Researcher: The target is a bacterial DUF4325 domain-containing protein, and the binder is a nanobody. How does the starting design sit?

Target sequence: MNRINIATDFSRTPGARFVDDGPFSGEEFRLSILVPLFRDENDNSKIVIDLDGCAGFPTSFLEEAFGGIARDYGAKRCLDRFIFKSSEDPLLVEEITQYIKDAR

Starting nanobody: QVQLVESGGGLVQPGRSLRLSCAASGYTVGDYAVAWYRQAPGKQRELVASIFLFGRTNYADSVKGRFTISRDNGKNTVYLQMNSLKPEDTAVYYCNVIGLDYWGQGTQVTVSS

This is the structural model for those sequences.
Amino acid sequence: MNRINIATDFSRTPGARFVDDGPFSGEEFRLSILVPLFRDENDNSKIVIDLDGCAGFPTSFLEEAFGGIARDYGAKRCLDRFIFKSSEDPLLVEEITQYIKDAR
Amino acid sequence: QVQLVESGGGLVQPGRSLRLSCAASGYTVGDYAVAWYRQAPGKQRELVASIFLFGRTNYADSVKGRFTISRDNGKNTVYLQMNSLKPEDTAVYYCNVIGLDYWGQGTQVTVSS
Repeated sequence: MNRINIATDFSRTPGARFVDDGPFSGEEFRLSILVPLFRDENDNSKIVIDLDGCAGFPTSFLEEAFGGIARDYGAKRCLDRFIFKSSEDPLLVEEITQYIKDAR
Repeated sequence: QVQLVESGGGLVQPGRSLRLSCAASGYTVGDYAVAWYRQAPGKQRELVASIFLFGRTNYADSVKGRFTISRDNGKNTVYLQMNSLKPEDTAVYYCNVIGLDYWGQGTQVTVSS
């Protein structure tokens, strides 16, 4: 099963919205990691997103990453494919889900 | 489907160097976040080094200062330069697109006197 742990695979300290704003941005995460998993329109396999282990997530990071991928590849497809794991902060799942839904 | 082939492993003495190659086919390596992973017998696979879309790199603490990941878009290849090798670096080394659950055979690196 496709699996991304943001803390170990990307950064323990996710940054701002855009690449031009600084390192480990939501844009960098979206383009480098999420887009490749969505590029094959026939691949609807599940993607586990493990949110535990980070020092926190800026709102702008989460919206750019997950709202952004939903704008380009469809909110329904994202909701069907993503399985969020967030034991440290369960409210993040609801927040991210809302960004995906709002991107329609 | 994405195809990545690892090569360059071997048996070396401690303190020596190796360069691993990760040759991509079916896609442009510069469009992906690519990482090297390693797995020693009886251990979980661990991320060693990564290179992101815009060229930023990241390293596991155990290899910082000794290993360098790089990308050559002209050859569609990602490299891992491994200097000052230690017996603890002995493992099968894999390259993959970050997040993808499809793994090749890897390349064996053995560091022993």

Modeller: The structures and binding effects here are computed, so they are presumably reasonable guesses but not measurements. Numbering runs sequentially along each chain, without an antibody scheme.

The nanobody lies across a mostly helical surface. In CDR1, Tyr32 rests on target Pro36 and hydrogen-bonds to Arg39, while Ala33 pairs backbones with Ser32. In CDR2, Phe52, Leu53 and Phe54 cover target Phe10, Val19, Glu28, Leu31 and Ser32, and Arg56 forms a salt bridge with Glu28. In CDR3, Ile98 meets target Asp9 and Ile33, while Gly99 and Asp101 hydrogen-bond to the target's N-terminal segment. This is our baseline until a design improves on it.

Researcher: What does G99T do in CDR3?

Modeller: Computed binding goes down sharply. Gly99 makes a backbone-to-backbone hydrogen bond with Arg3, in a target strand, but with threonine the nanobody has no reliable placement. Glycine allows a close approach and unusual backbone angles, and a branched side chain may prevent either.

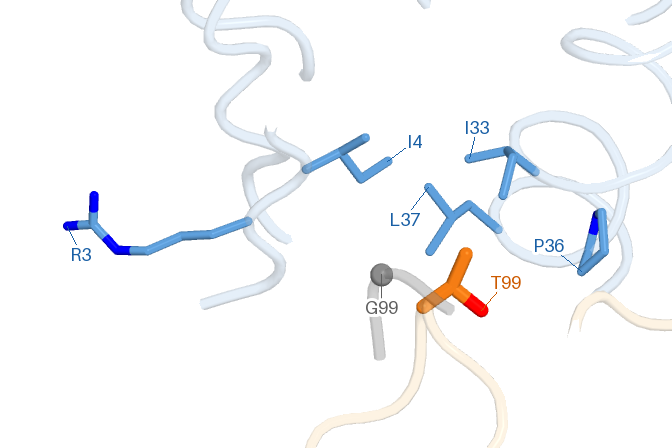
G99T near target Arg3, Ile4 and Ile33, with the old side chain gray, the new one orange and target residues blue. Each close-up shows one of several predicted models, with close polar atoms joined by dashes; the description keeps to bonds found in a majority of the models.

Researcher: How about F52R with I98W?

Modeller: That is a large predicted loss. In the baseline, Phe52 lies against target Phe10, and Ile98 against Asp9 and Ile33. The new design has no dependable pose. A charge replacing an aromatic contact could be responsible, as could tryptophan's bulk.

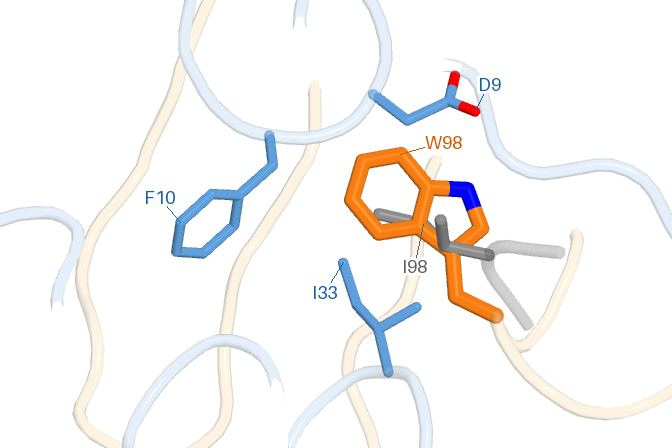
I98W laid onto the baseline pose, beside target Asp9, Phe10 and Ile33.

Researcher: And L100V with D101E, further along CDR3?

Modeller: Computed binding falls steeply. Leu100 only grazes target Asn2 and Leu37, while Asp101 hydrogen-bonds to Met1 and Asn2. With one side chain shortened and the other lengthened, the model cannot place the nanobody convincingly. Both edits keep the chemistry, so reach or shape may be the issue.

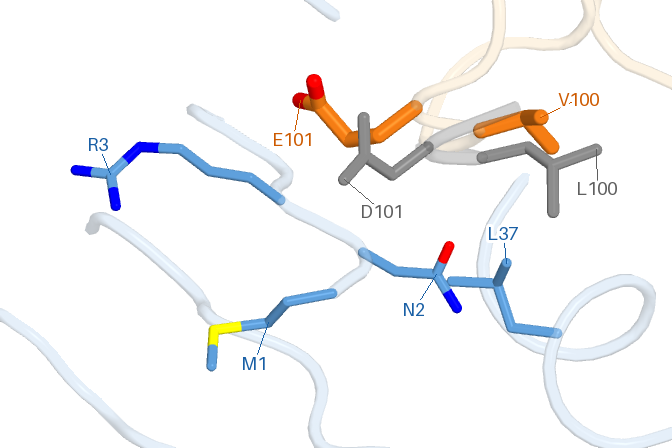
L100V and D101E near target Met1, Asn2, Arg3 and Leu37.

Researcher: What happens with Y32W and D101W together?

Modeller: The predicted loss is large, and the pose becomes uncertain. Tryptophan lacks both the hydroxyl that Tyr32 can offer target Arg39 and the carboxylate that Asp101 can offer the Met1 backbone. Either edit could remove a useful polar contact.

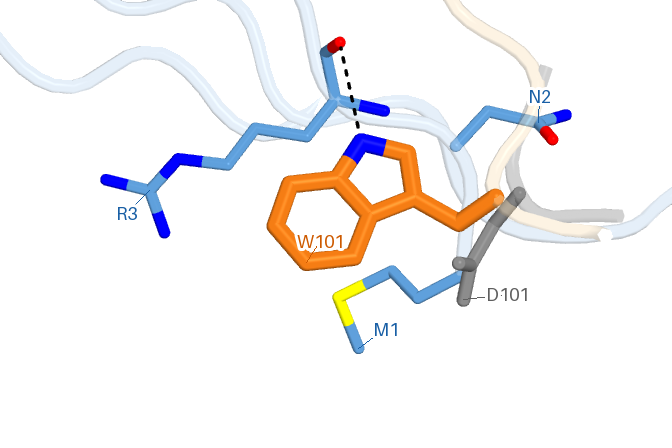
D101W beside target Met1, Asn2 and Arg3.

Researcher: What about L53V in CDR2?

Modeller: Computed binding goes up, and this becomes the baseline. Leu53 touches target Leu31 and Ser32. Valine gives up Leu31 but keeps both the Ser32 contact and the backbone hydrogen bond to it. Next door, the binder's Phe52 gains contact with target Phe24, so the shorter side chain may let the loop settle closer to the helix.

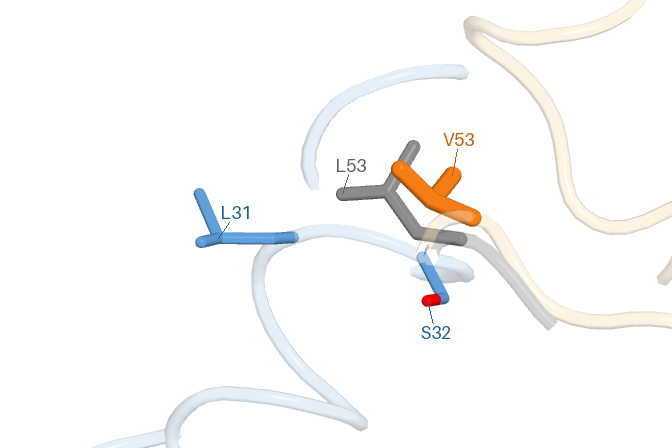
L53V beside target Leu31 and Ser32.

Researcher: How does Y32W fare with G99W?

Modeller: It brings a heavy predicted loss. The baseline has Tyr32 on target Pro36 and Arg39, and Gly99 paired with Arg3, whereas this design finds no convincing position. Tryptophan would plausibly crowd a site where threonine already does poorly, although Y32W may contribute.

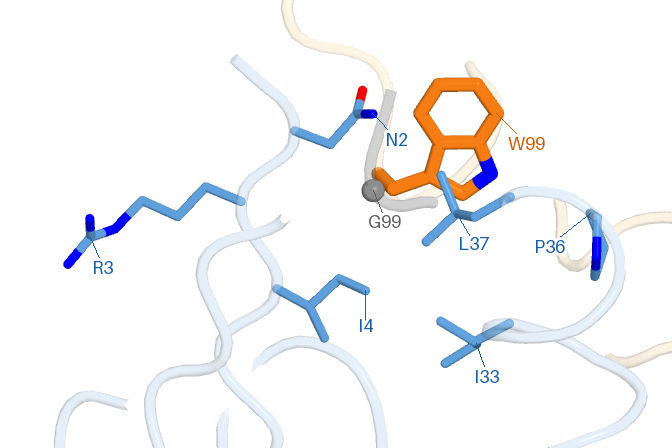
G99W among target Asn2, Arg3, Ile4, Ile33, Pro36 and Leu37.

Researcher: What do D31L and A33G do in CDR1?

Modeller: They give a predicted gain, and both join the baseline. Asp31 only brushes target Pro36 and Arg39, whereas the binder's new Leu31 hydrogen-bonds to Arg39 through its backbone. Gly33 keeps Ala33's backbone pairing with target Ser32, though not its packing, and Phe52 picks up target Glu28. The new hydrogen bond doesn't use leucine's side chain, which suggests a small shift in the loop. Neither edit can be credited alone.

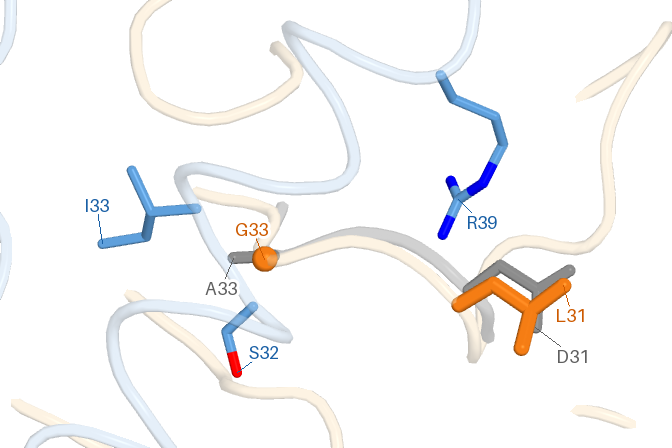
D31L and A33G near target Ser32, Ile33 and Arg39.

Researcher: And F54E with D101L?

Modeller: Computed binding drops a long way, leaving no trustworthy pose. Phe54 covers target Val19, Leu31 and Glu28, so glutamate would put a negative charge beside hydrophobic residues and another acid. Leucine, meanwhile, cannot reproduce Asp101's side-chain hydrogen bond to the target's Met1 backbone. Either mismatch might be enough.

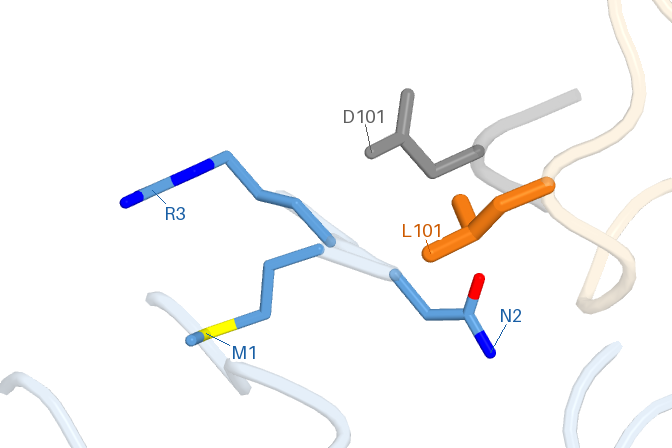
D101L laid onto the baseline pose, beside target Met1, Asn2 and Arg3.

Researcher: What comes of V97I, at the base of CDR3?

Modeller: Computed binding is essentially unchanged, so the baseline keeps valine. Both side chains just skim target Pro36, and the extra carbon seems to find little to cover. The binder's Ser50 gains a hydrogen bond to the backbone of target Asp9, without an evident benefit.

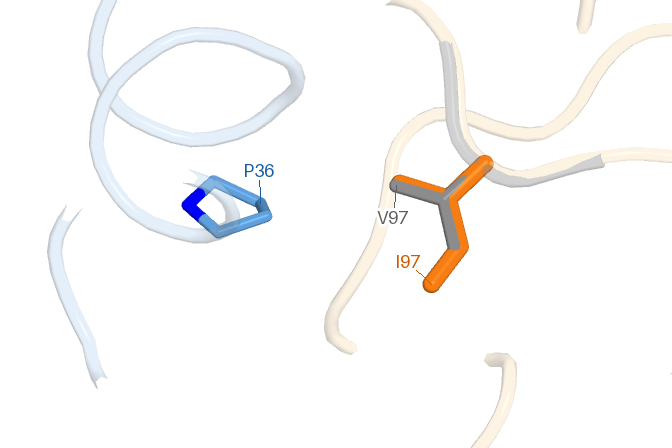
V97I beside target Pro36.

Researcher: How about I98L with G99T?

Modeller: The result is a large predicted loss. Ile98 sits against target Asp9 and Ile33, with Gly99 bonded to Arg3, but the edited design cannot be positioned reliably. G99T alone does this in the starting design, so we learn little about leucine at 98.

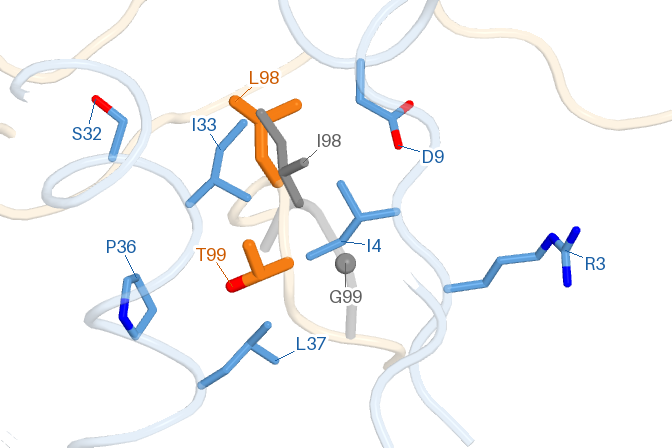
I98L and G99T near target Arg3, Ile4, Asp9 and Ile33.

Researcher: What is the effect of N58S in CDR2?

Modeller: Computed binding goes down. Asn58 hydrogen-bonds to the backbone of target Phe10, while serine makes no lasting contact, and the binder's Phe52 also loses target Phe24. Serine is polar but probably too short to span the gap.

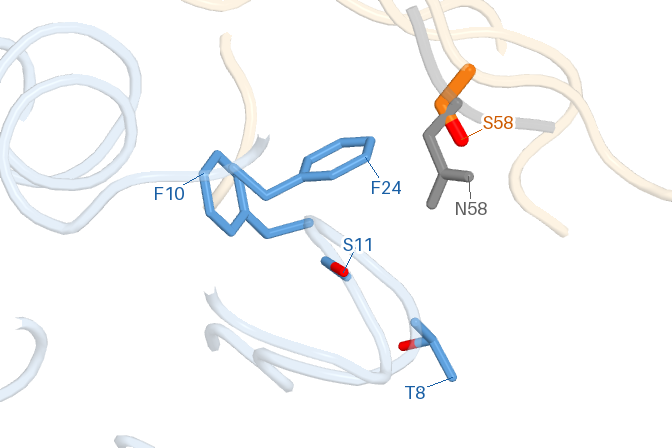
N58S near target Thr8, Phe10, Ser11 and Phe24.

Researcher: And N58A at the same position?

Modeller: Here the predicted loss is large. Alanine just brushes target Phe10 and has no side-chain group to replace the hydrogen bond. The binder's Arg56 also stops packing against target Glu28. Both replacements suggest that this site needs asparagine's reach and polarity, though the contacts don't clearly explain why alanine costs more.

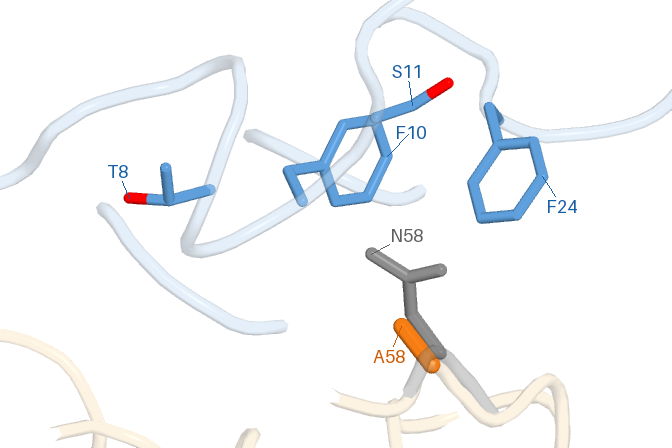
N58A near target Thr8, Phe10, Ser11 and Phe24.

Researcher: What happens with L31Y and G99F?

Modeller: Computed binding goes far down. The baseline bonds from the binder's Leu31 backbone to target Arg39 and from Gly99 to Arg3, but this design has no credible pose. That fits the other Gly99 replacements, and it leaves the effect of tyrosine at 31 unknown.

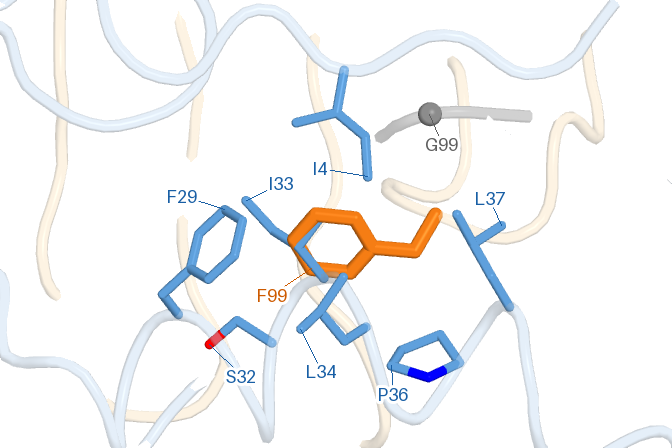
G99F laid onto the baseline pose, near target Ile4, Phe29, Ile33 and Leu37.

Researcher: What about T28A in CDR1 with L100F in CDR3?

Modeller: This is a predicted gain, and both edits are carried forward. Binder position 28 makes no steady contact as threonine or alanine. Leu100 rests on target Leu37, and phenylalanine extends that contact to Pro36. A broad ring suits this hydrophobic helix surface and is a plausible explanation, but an indirect effect of T28A can't be excluded.

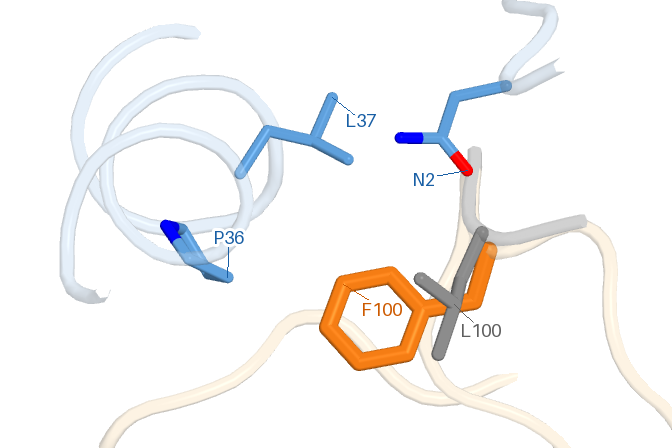
L100F beside target Asn2, Pro36 and Leu37.

Researcher: How does Y32W do with G55S?

Modeller: Computed binding declines sharply. Trp32 still lies against target Pro36 and Arg39, but Tyr32's hydrogen bond to Arg39 disappears, as does the one from the binder's Leu31 backbone. Gly55 has no steady contact, and serine only grazes target Glu28. The lost bonds may explain the result, though replacing glycine could also strain CDR2.

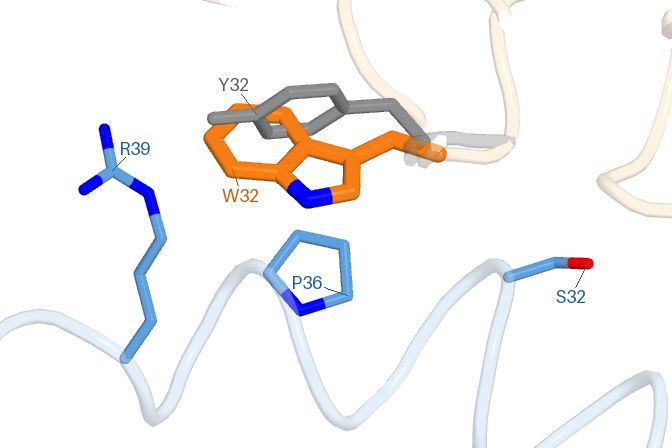
Y32W beside target Ser32, Pro36 and Arg39.

Researcher: And Y27W with G99T?

Modeller: Another large predicted loss follows, with no dependable placement. Tyr27 has only a glancing contact with target Arg39, while Gly99 supplies the backbone bond to Arg3. Given its effect alone, G99T is the likelier cause, and tryptophan at 27 can't be judged separately.

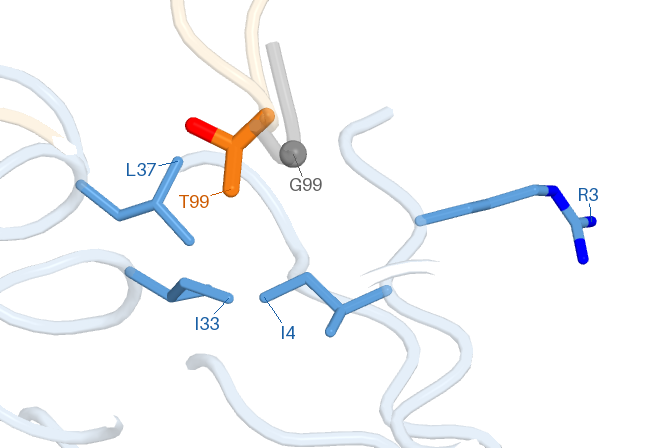
G99T near target Arg3, Ile4, Ile33 and Leu37.

Researcher: What does D101E do by itself?

Modeller: Computed binding stays about level, and the baseline keeps aspartate. Asp101 bonds to the backbone of target Met1 and uses its own backbone to bond to Asn2. Glutamate bonds to the backbones of both, though it no longer packs on Asn2, and the binder's Tyr32 loses its packing against target Arg39. Either acid seems to fit. That casts suspicion on L100V in the earlier pair, although the baseline has since changed.

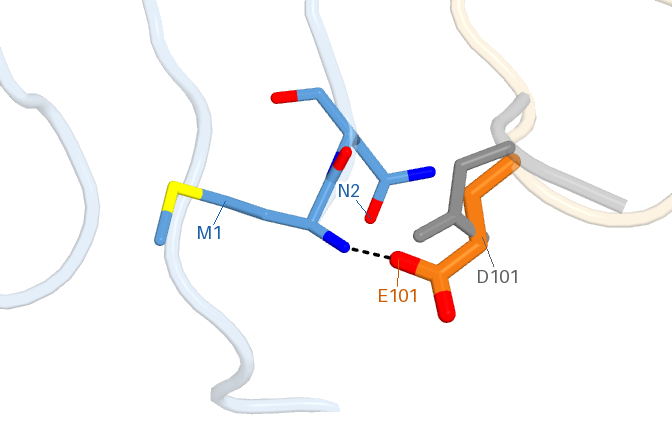
D101E beside target Met1 and Asn2.

Researcher: What about R56Y in CDR2?

Modeller: It gives a predicted loss. Arg56 lies along target Pro23, Phe24 and Glu28, whereas tyrosine retains only Pro23. A rigid, neutral ring probably follows this surface less well than a flexible side chain whose positive charge complements Glu28.

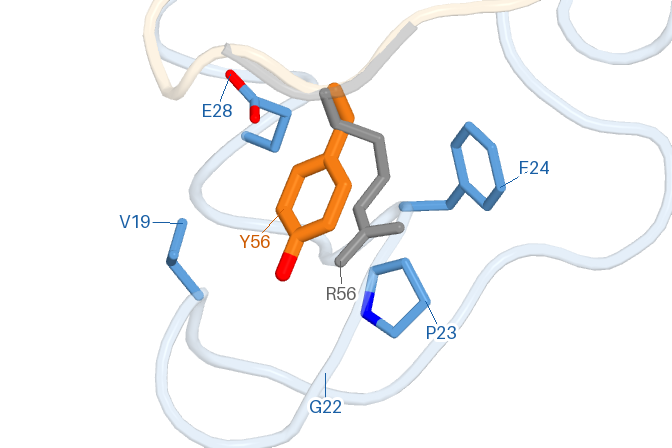
R56Y near target Val19, Gly22, Pro23, Phe24 and Glu28.

Researcher: Which design is best overall?

Modeller: The one carrying T28A, D31L, A33G, L53V and L100F. Its computed binding is far above the starting design's, and its interface is predicted with confidence.

Final nanobody: QVQLVESGGGLVQPGRSLRLSCAASGYAVGLYGVAWYRQAPGKQRELVASIFVFGRTNYADSVKGRFTISRDNGKNTVYLQMNSLKPEDTAVYYCNVIGFDYWGQGTQVTVSS

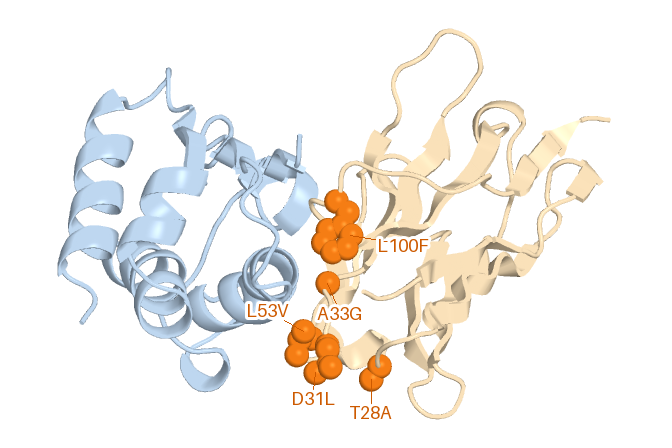
The final complex, with the target pale blue, the binder pale orange and side chains that differ from the start as orange spheres.

Researcher: So what does this target want from a binder?

Modeller: The predictions favor small residues where the backbones come close. That means glycine at binder position 99, opposite target Arg3, and valine over leucine at 53, opposite Ser32. Gly33 also pairs with Ser32, though its own contribution isn't isolated.

They favor hydrophobic side chains over the exposed patches: Phe52 on target Phe10 and Phe24, Phe54 on Val19 and Leu31, Ile98 on Ile33, and Phe100 on Pro36 and Leu37. These preferences are less certain, because they rest on contacts and paired edits.

For the polar contacts, they favor Asn58 reaching the target's Phe10 backbone, Arg56 beside Glu28, an acid at 101 facing Met1 and Asn2, and probably Tyr32 with the binder's Leu31 backbone holding Arg39. They argue against adding a side chain at 99, shortening 58 or putting tyrosine at 56, and more tentatively against tryptophan at 32, charges at 52 or 54, and hydrophobic residues at 101.